Target, ferredoxin: MGAKVRIDRDTCIGCGACTALVPSFFEQNPDDGKAQVTEKYRSGGDPASGDVPDELLNDVKSAAEGCPVSAIKVEE

Starting antibody Fv: VH: EVQLVESGGGLVQPGGSLRLSCAASGFTLSEYIMHWVRQAPGKGLEWVASIYTLGGSTYYADSVKGRFTISADTSKNTAYLQMNSLRAEDTAVYYCARNIKREFDYWGQGTLVTVSS VL: DIQMTQSPSSLSASVGDRVTITCRASQRLNEFSKLAWYQQKPGKAPKLLIYSDSNLQSGVPSRFSGSRSGTDFTLTISSLQPEDFATYYCQQLASGNIWTFGQGTKVEIK

Predicted starting complex, target first:
Amino acid sequence: MGAKVRIDRDTCIGCGACTALVPSFFEQNPDDGKAQVTEKYRSGGDPASGDVPDELLNDVKSAAEGCPVSAIKVEE
Amino acid sequence: EVQLVESGGGLVQPGGSLRLSCAASGFTLSEYIMHWVRQAPGKGLEWVASIYTLGGSTYYADSVKGRFTISADTSKNTAYLQMNSLRAEDTAVYYCARNIKREFDYWGQGTLVTVSS
Amino acid sequence: DIQMTQSPSSLSASVGDRVTITCRASQRLNEFSKLAWYQQKPGKAPKLLIYSDSNLQSGVPSRFSGSRSGTDFTLTISSLQPEDFATYYCQQLASGNIWTFGQGTKVEIK
């Protein structure tokens, strides 16, 4: 049904590419500058986990593809 | 054609300094992560340092932290490795490599650094 | 600190033999870990063979393959050729942007 996102926040370099591409789903954590899932879409309150609504799936996949360190995993 | 050319290697005494250069052509340095990897004579590959050239984030192996500095000049499409407080165990061929995702898809041919009295 | 240990350290094989090289992580890798394999011939820079555990880099012959089982990663050469004389290295990105190579496996052709 819906897809899931996991973010390797330890490896994330804080480049902001995913946040710029899908700002409704990804944000930069203000303390470490690393990508996290916005509160609306977090799974279980985990900033590294998210539930992707169908309307955002293609954009989220594009953000994962564009990550220079492959820190974003999308599971369908 | 993607090409990486290292330069700046040579013979240096312990405690000395050298700066290595990695001139890139065929791609824009700022779009990639650049690495230095060294190989002591007869030994395996050892990762040394990385730079994310657009954001400037840097990472180092414990064996060189505090002594080596990786940098980049995107206007010259060139990465650098400043090596200070050199030790005999730093003797190696130094390669630069570019990163695509989590692997090093292009490597230079290396420059030899010899640290000896 | 994650170490990558290759086995064997060296091997001799005949043209046409099936060759298997193993790379083992010293501890459990996170869900994002992926392994690359490199070939290095004497006096030359390394070349990427396999990325993301099992994907062949462009221009690499199909006799090369990669696989993963738990913390064990395997490079296989299905039918060894004279040009495959080289040293092979595995490599992975550890957490925190630390890159780790295995110690290498030297393949000699009899």

The site spans ferredoxin's Arg6 to Cys15 and Glu65 to Lys73, mostly loop with short stretches of strand and helix. Each antibody chain is numbered sequentially. No experiment stands behind the structures or outcomes here; all are predictions. The starting design is the current lead until a mutant improves on it.

The first mutant has valine in place of light-chain Ser95 and proline in place of light-chain Asn97, both in CDR-L3. Ser95 has no steady contact, while Asn97 grazes target Asp10, Thr11 and Ile13. Predicted binding is essentially unchanged, and neither is kept. Val95 packs on Asp10, Pro97 packs on Thr11, and heavy-chain Ile33, Tyr59 and Arg102 gain contacts, but light-chain Glu31 loses its backbone hydrogen bond to target Lys73. Extra contacts need not add up to a benefit.

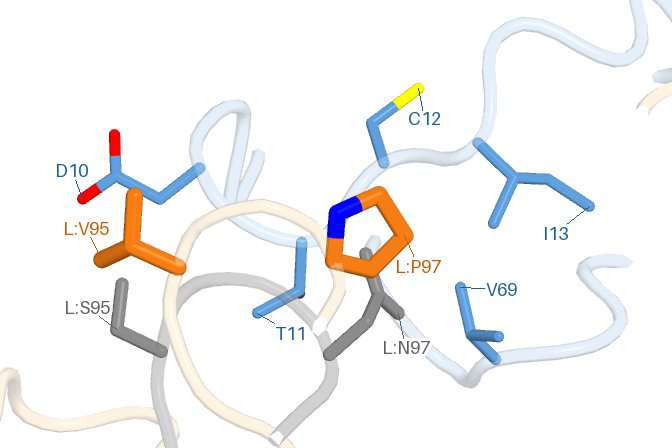
Light-chain Val95 and Pro97 near target Asp10, Thr11 and Ile13, with old side chains gray, new ones orange and target residues blue. These views use one predicted model apiece and draw its polar contacts as dashes; the text counts only contacts that most of the models share.

Next, CDR-L1 takes arginine in place of light-chain Asn30 and leucine in place of light-chain Phe32. Asn30 brushes target Asp8, and Phe32 lies against Arg6, Ile7, Asp8 and Lys73. The modelled complex forms far less readily, with no reliable pose. Losing the broad aromatic face may be responsible, though either substitution could contribute.

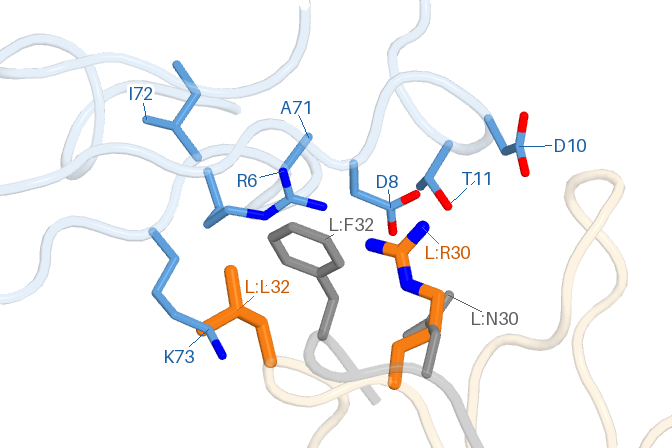
Light-chain Arg30 and Leu32, overlaid on the earlier pose, near target Arg6, Asp8 and Lys73.

Asparagine goes in place of light-chain Gly96, which only skims target Asp10. The swap is expected to leave an equally good binder, and the lead stays. Asn96 touches Asp10 just as lightly, suggesting room for a side chain but little for this one to do.

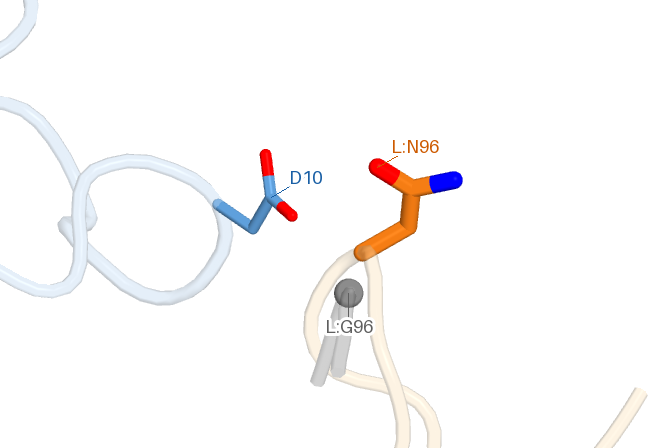
Light-chain Asn96 beside target Asp10.

Another mutant has asparagine in place of light-chain Phe32, the ring against target Arg6, Ile7, Asp8 and Lys73. In short, predicted binding is far worse. No dependable pose emerges, probably because a small amide cannot cover the patch that the ring does.

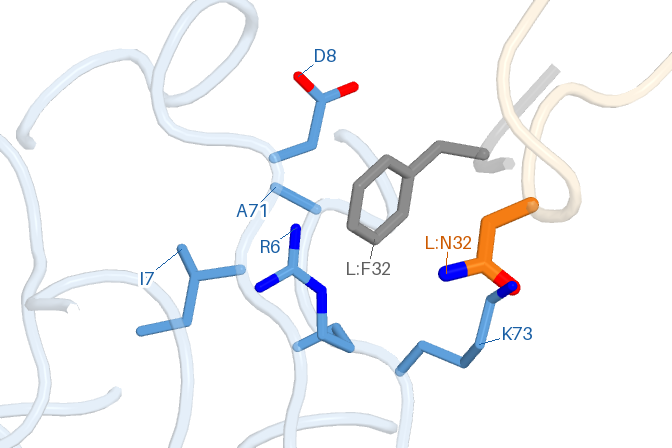
Light-chain Asn32, overlaid on the earlier pose, facing target Arg6, Ile7, Asp8 and Lys73.

Tyrosine goes in place of light-chain Asn30, at the edge of target Asp8. The computed change in binding is a large decrease, and the pose becomes uncertain. So slight an original contact hardly explains this; the position may lack room for larger residues, arginine included, or may help shape the loop.

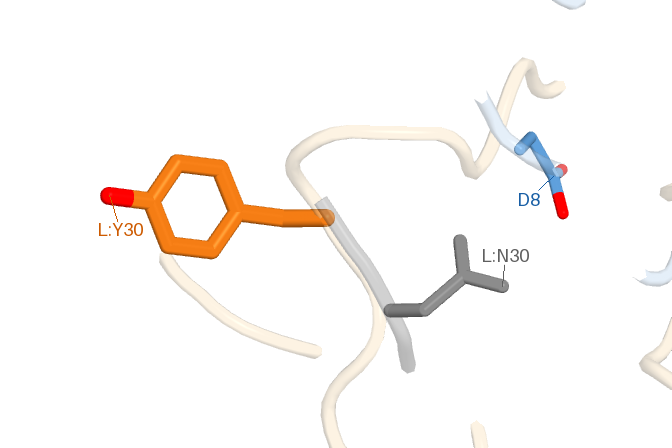
Light-chain Tyr30, overlaid on the earlier pose, beside target Asp8.

The next mutant has tryptophan in place of heavy-chain Tyr59 and tyrosine in place of heavy-chain Arg102. Tyr59 grazes target Ile13. Arg102, in CDR-H3, forms a salt bridge with Asp8, hydrogen-bonds to the backbone of Val69 and Ser70, and rests on Ser70. The complex is predicted to form less readily, and its arrangement is unclear. Tyrosine cannot supply the salt bridge, though the tryptophan may also matter.

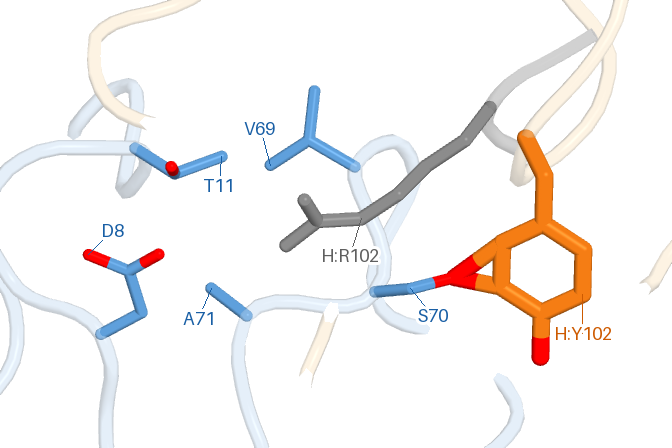
Heavy-chain Tyr102 near target Asp8, Val69 and Ser70.

Isoleucine in place of heavy-chain Lys101 comes with alanine in place of light-chain Asn97. The lysine hydrogen-bonds to the backbone of target Glu65 and Cys67, and the asparagine lightly meets Asp10, Thr11 and Ile13. The pair leaves a weaker predicted binder, without a trustworthy pose. Isoleucine's side chain cannot donate hydrogen bonds, a plausible cause that this mutant does not isolate.

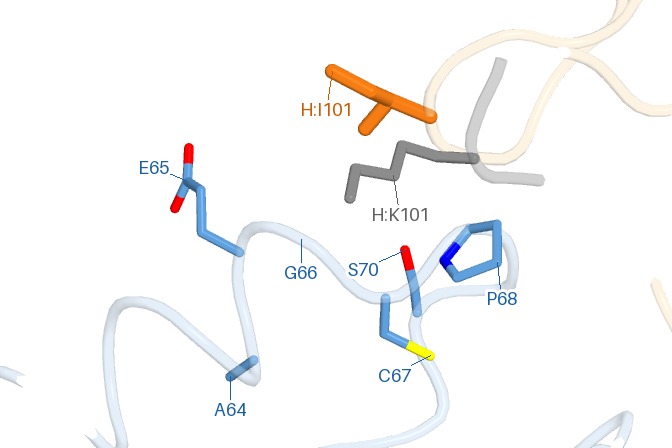
Heavy-chain Ile101, overlaid on the earlier pose, near target Glu65 and Cys67.

Threonine goes in place of heavy-chain Arg102, which bridges target Asp8 and the Val69–Ser70 backbone. The upshot is likely worse binding, with no settled pose. Threonine is polar, but presumably lacks the reach and charge to link those two stretches.

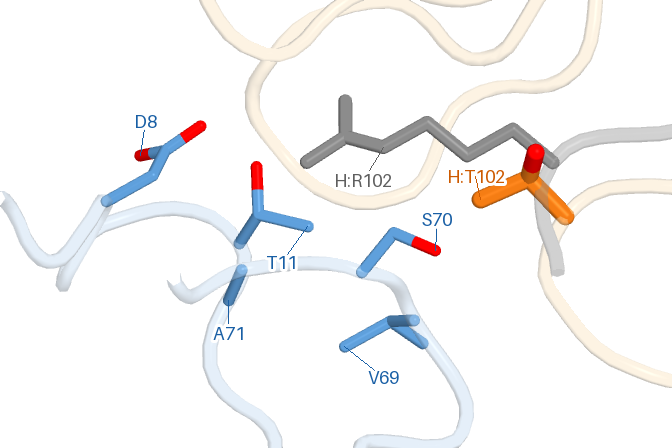
Heavy-chain Thr102 near target Asp8, Val69 and Ser70.

Isoleucine is then tried in place of heavy-chain Arg102, the partner of the same target residues. The predicted effect on binding is a decrease, and again the pose is unreliable. Hydrophobic bulk seems a poor exchange for a positive charge beside Asp8.

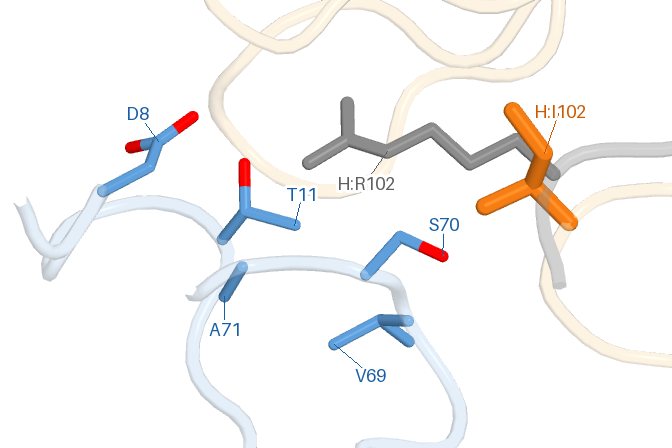
Heavy-chain Ile102 near target Asp8, Val69 and Ser70.

In CDR-H2, valine goes in place of heavy-chain Ser57, which just reaches target Ile13. The modelled complex forms far more readily, and this becomes the current lead. Val57 packs against Ile13, as does heavy-chain Ile33. Heavy-chain Tyr59 gains a hydrogen bond to the Ile13 backbone, and Arg102 gains one to target Thr11. Those three secondary contacts also appear in the first mutant without benefit, so the likelier explanation is valine's own nonpolar fit against Ile13.

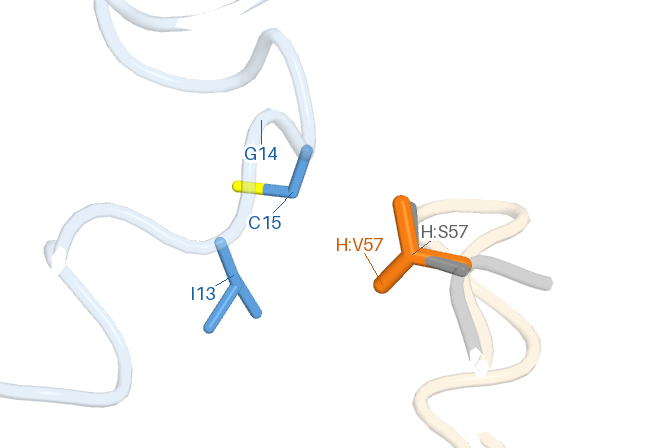
Heavy-chain Val57 by target Ile13, Gly14 and Cys15, with the old binder overlaid on the new pose.

On this lead, tryptophan goes in place of heavy-chain Lys101 and glutamine in place of light-chain Glu31. Lys101 bonds to the backbone of target Glu65 and Cys67 and leans on Ser70. Glu31 makes a salt bridge with Arg6 and a backbone hydrogen bond to Lys73, while sitting near the like-charged Glu75. Together the swaps are expected to leave a far weaker binder, and no convincing pose is found. Both remove charged groups that have partners, so their costs cannot be separated.

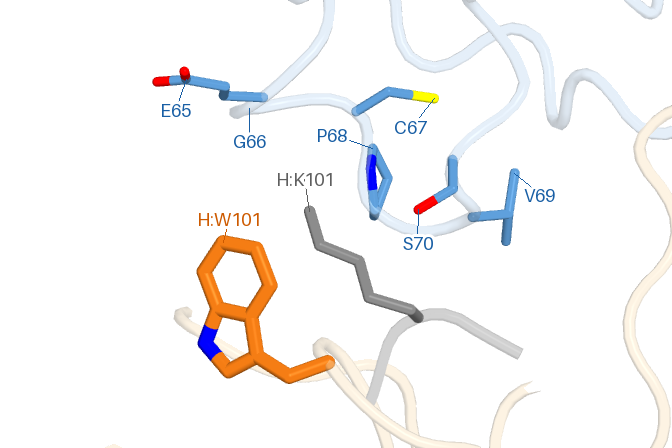
Heavy-chain Trp101, overlaid on the earlier pose, near target Glu65, Cys67 and Ser70.

The following mutant has histidine in place of heavy-chain Glu103 and alanine in place of light-chain Asn97. Glu103 has no steady contact; Asn97 now hydrogen-bonds to the backbone of target Thr11 and Cys12. In brief, binding is likely better, and both substitutions join the current lead. His103 makes no lasting contact either, and Ala97 only brushes target Asp10 through Ile13. Light-chain Lys34 is no longer close to the like-charged target Lys73, while light-chain Ser95 stops packing on Asp10. Reduced repulsion may help, including one less negative charge facing an acidic target, but neither substitution can be credited alone.

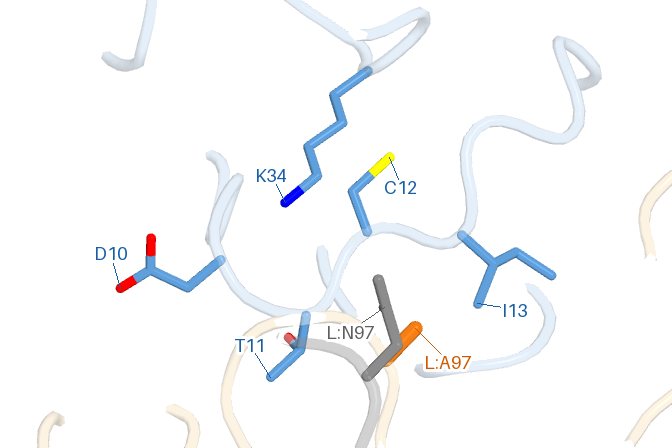
Light-chain Ala97 beside target Asp10, Thr11, Cys12 and Ile13.

Leucine in place of heavy-chain Arg102 is paired with glutamate in place of light-chain Ser95. Arg102 engages target Asp8, Thr11 and the Val69 backbone, while Ser95 skims Asp10 and Thr11. The computed change in binding is a steep drop, with no credible pose. The salt bridge is again forfeited, and a new negative charge near Asp10 may add to the cost.

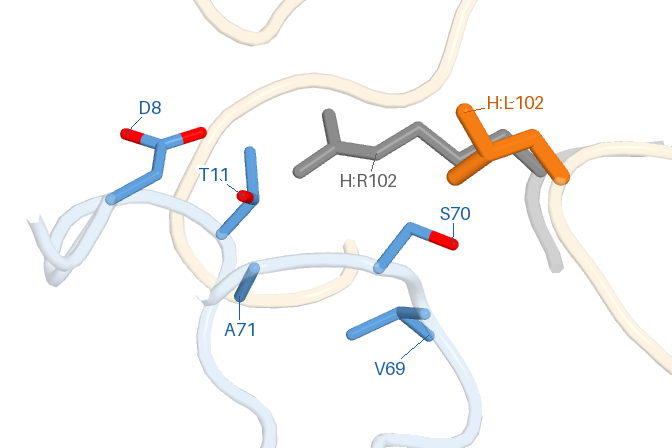
Heavy-chain Leu102, overlaid on the earlier pose, near target Asp8, Thr11 and Val69.

Glutamate goes in place of light-chain Phe32, which now covers target Arg6 to Asp8 and Ala71 to Lys73. The complex is predicted to form far less readily and has no well-defined pose. Despite the nearby Arg6 and Lys73, a negative charge apparently cannot replace the ring's packing, consistent with the asparagine and leucine mutants.

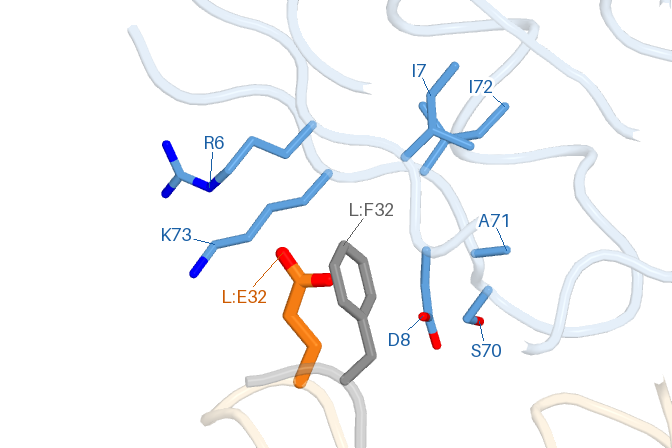
Light-chain Glu32, overlaid on the earlier pose, facing target Arg6, Asp8 and Lys73.

Asparagine goes in place of heavy-chain Ile100, a CDR-H3 residue with no steady target contact. The swap leaves a stronger predicted binder and is carried forward. Asn100 also stays clear of the target, and light-chain Trp99 loses its packing on target Val69. The contacts do not explain the gain; an effect on loop shape is possible.

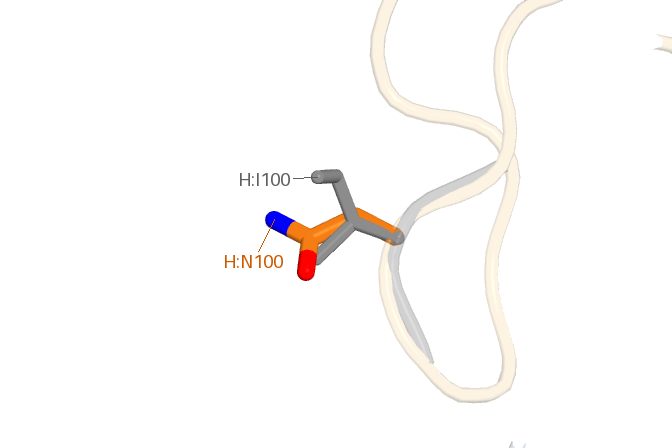
Heavy-chain Asn100, with no target residue close enough to draw.

That mutant is the best design overall, with a confidently modelled interface and far better predicted binding than the start. It carries heavy-chain Val57, Asn100 and His103, and light-chain Ala97.

Final design: VH: EVQLVESGGGLVQPGGSLRLSCAASGFTLSEYIMHWVRQAPGKGLEWVASIYTLGGVTYYADSVKGRFTISADTSKNTAYLQMNSLRAEDTAVYYCARNNKRHFDYWGQGTLVTVSS VL: DIQMTQSPSSLSASVGDRVTITCRASQRLNEFSKLAWYQQKPGKAPKLLIYSDSNLQSGVPSRFSGSRSGTDFTLTISSLQPEDFATYYCQQLASGAIWTFGQGTKVEIK

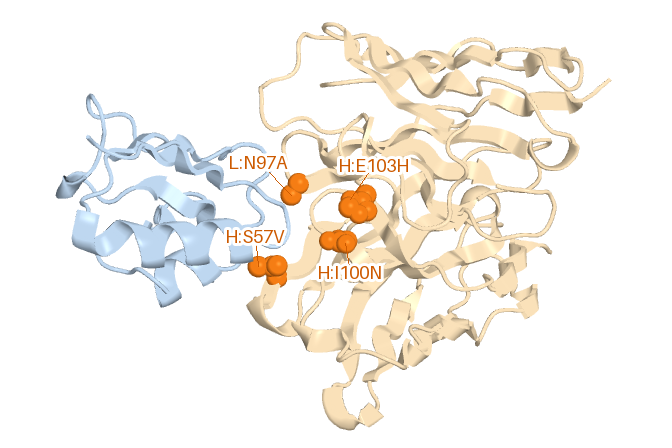
The final complex, with ferredoxin pale blue, the antibody pale orange and side chains that differ from the start as orange spheres.

The predictions favor nonpolar cover for target Ile13 and Pro68. Heavy-chain Ile33 and Tyr52 meet both, while Val57, Tyr59 and light-chain Ala97 add packing on Ile13. They also favor phenylalanine at light-chain 32, across the two strands bearing target Ile7 and Ile72, and arginine at heavy-chain 102, linking Asp8, Thr11 and the Val69 backbone. Lysine at heavy-chain 101 appears suited to the backbone of Glu65 and Cys67, although it is only replaced in double mutants. Light-chain 30 seems to prefer the compact asparagine, which hydrogen-bonds to Asp8 in the final model.

The models argue against small polar or acidic residues at light-chain 32, bulky ones at light-chain 30, and uncharged ones at heavy-chain 102. Light-chain 96 and 97 look more forgiving, and heavy-chain 100 suggests that even a position outside the contact surface can improve predicted binding.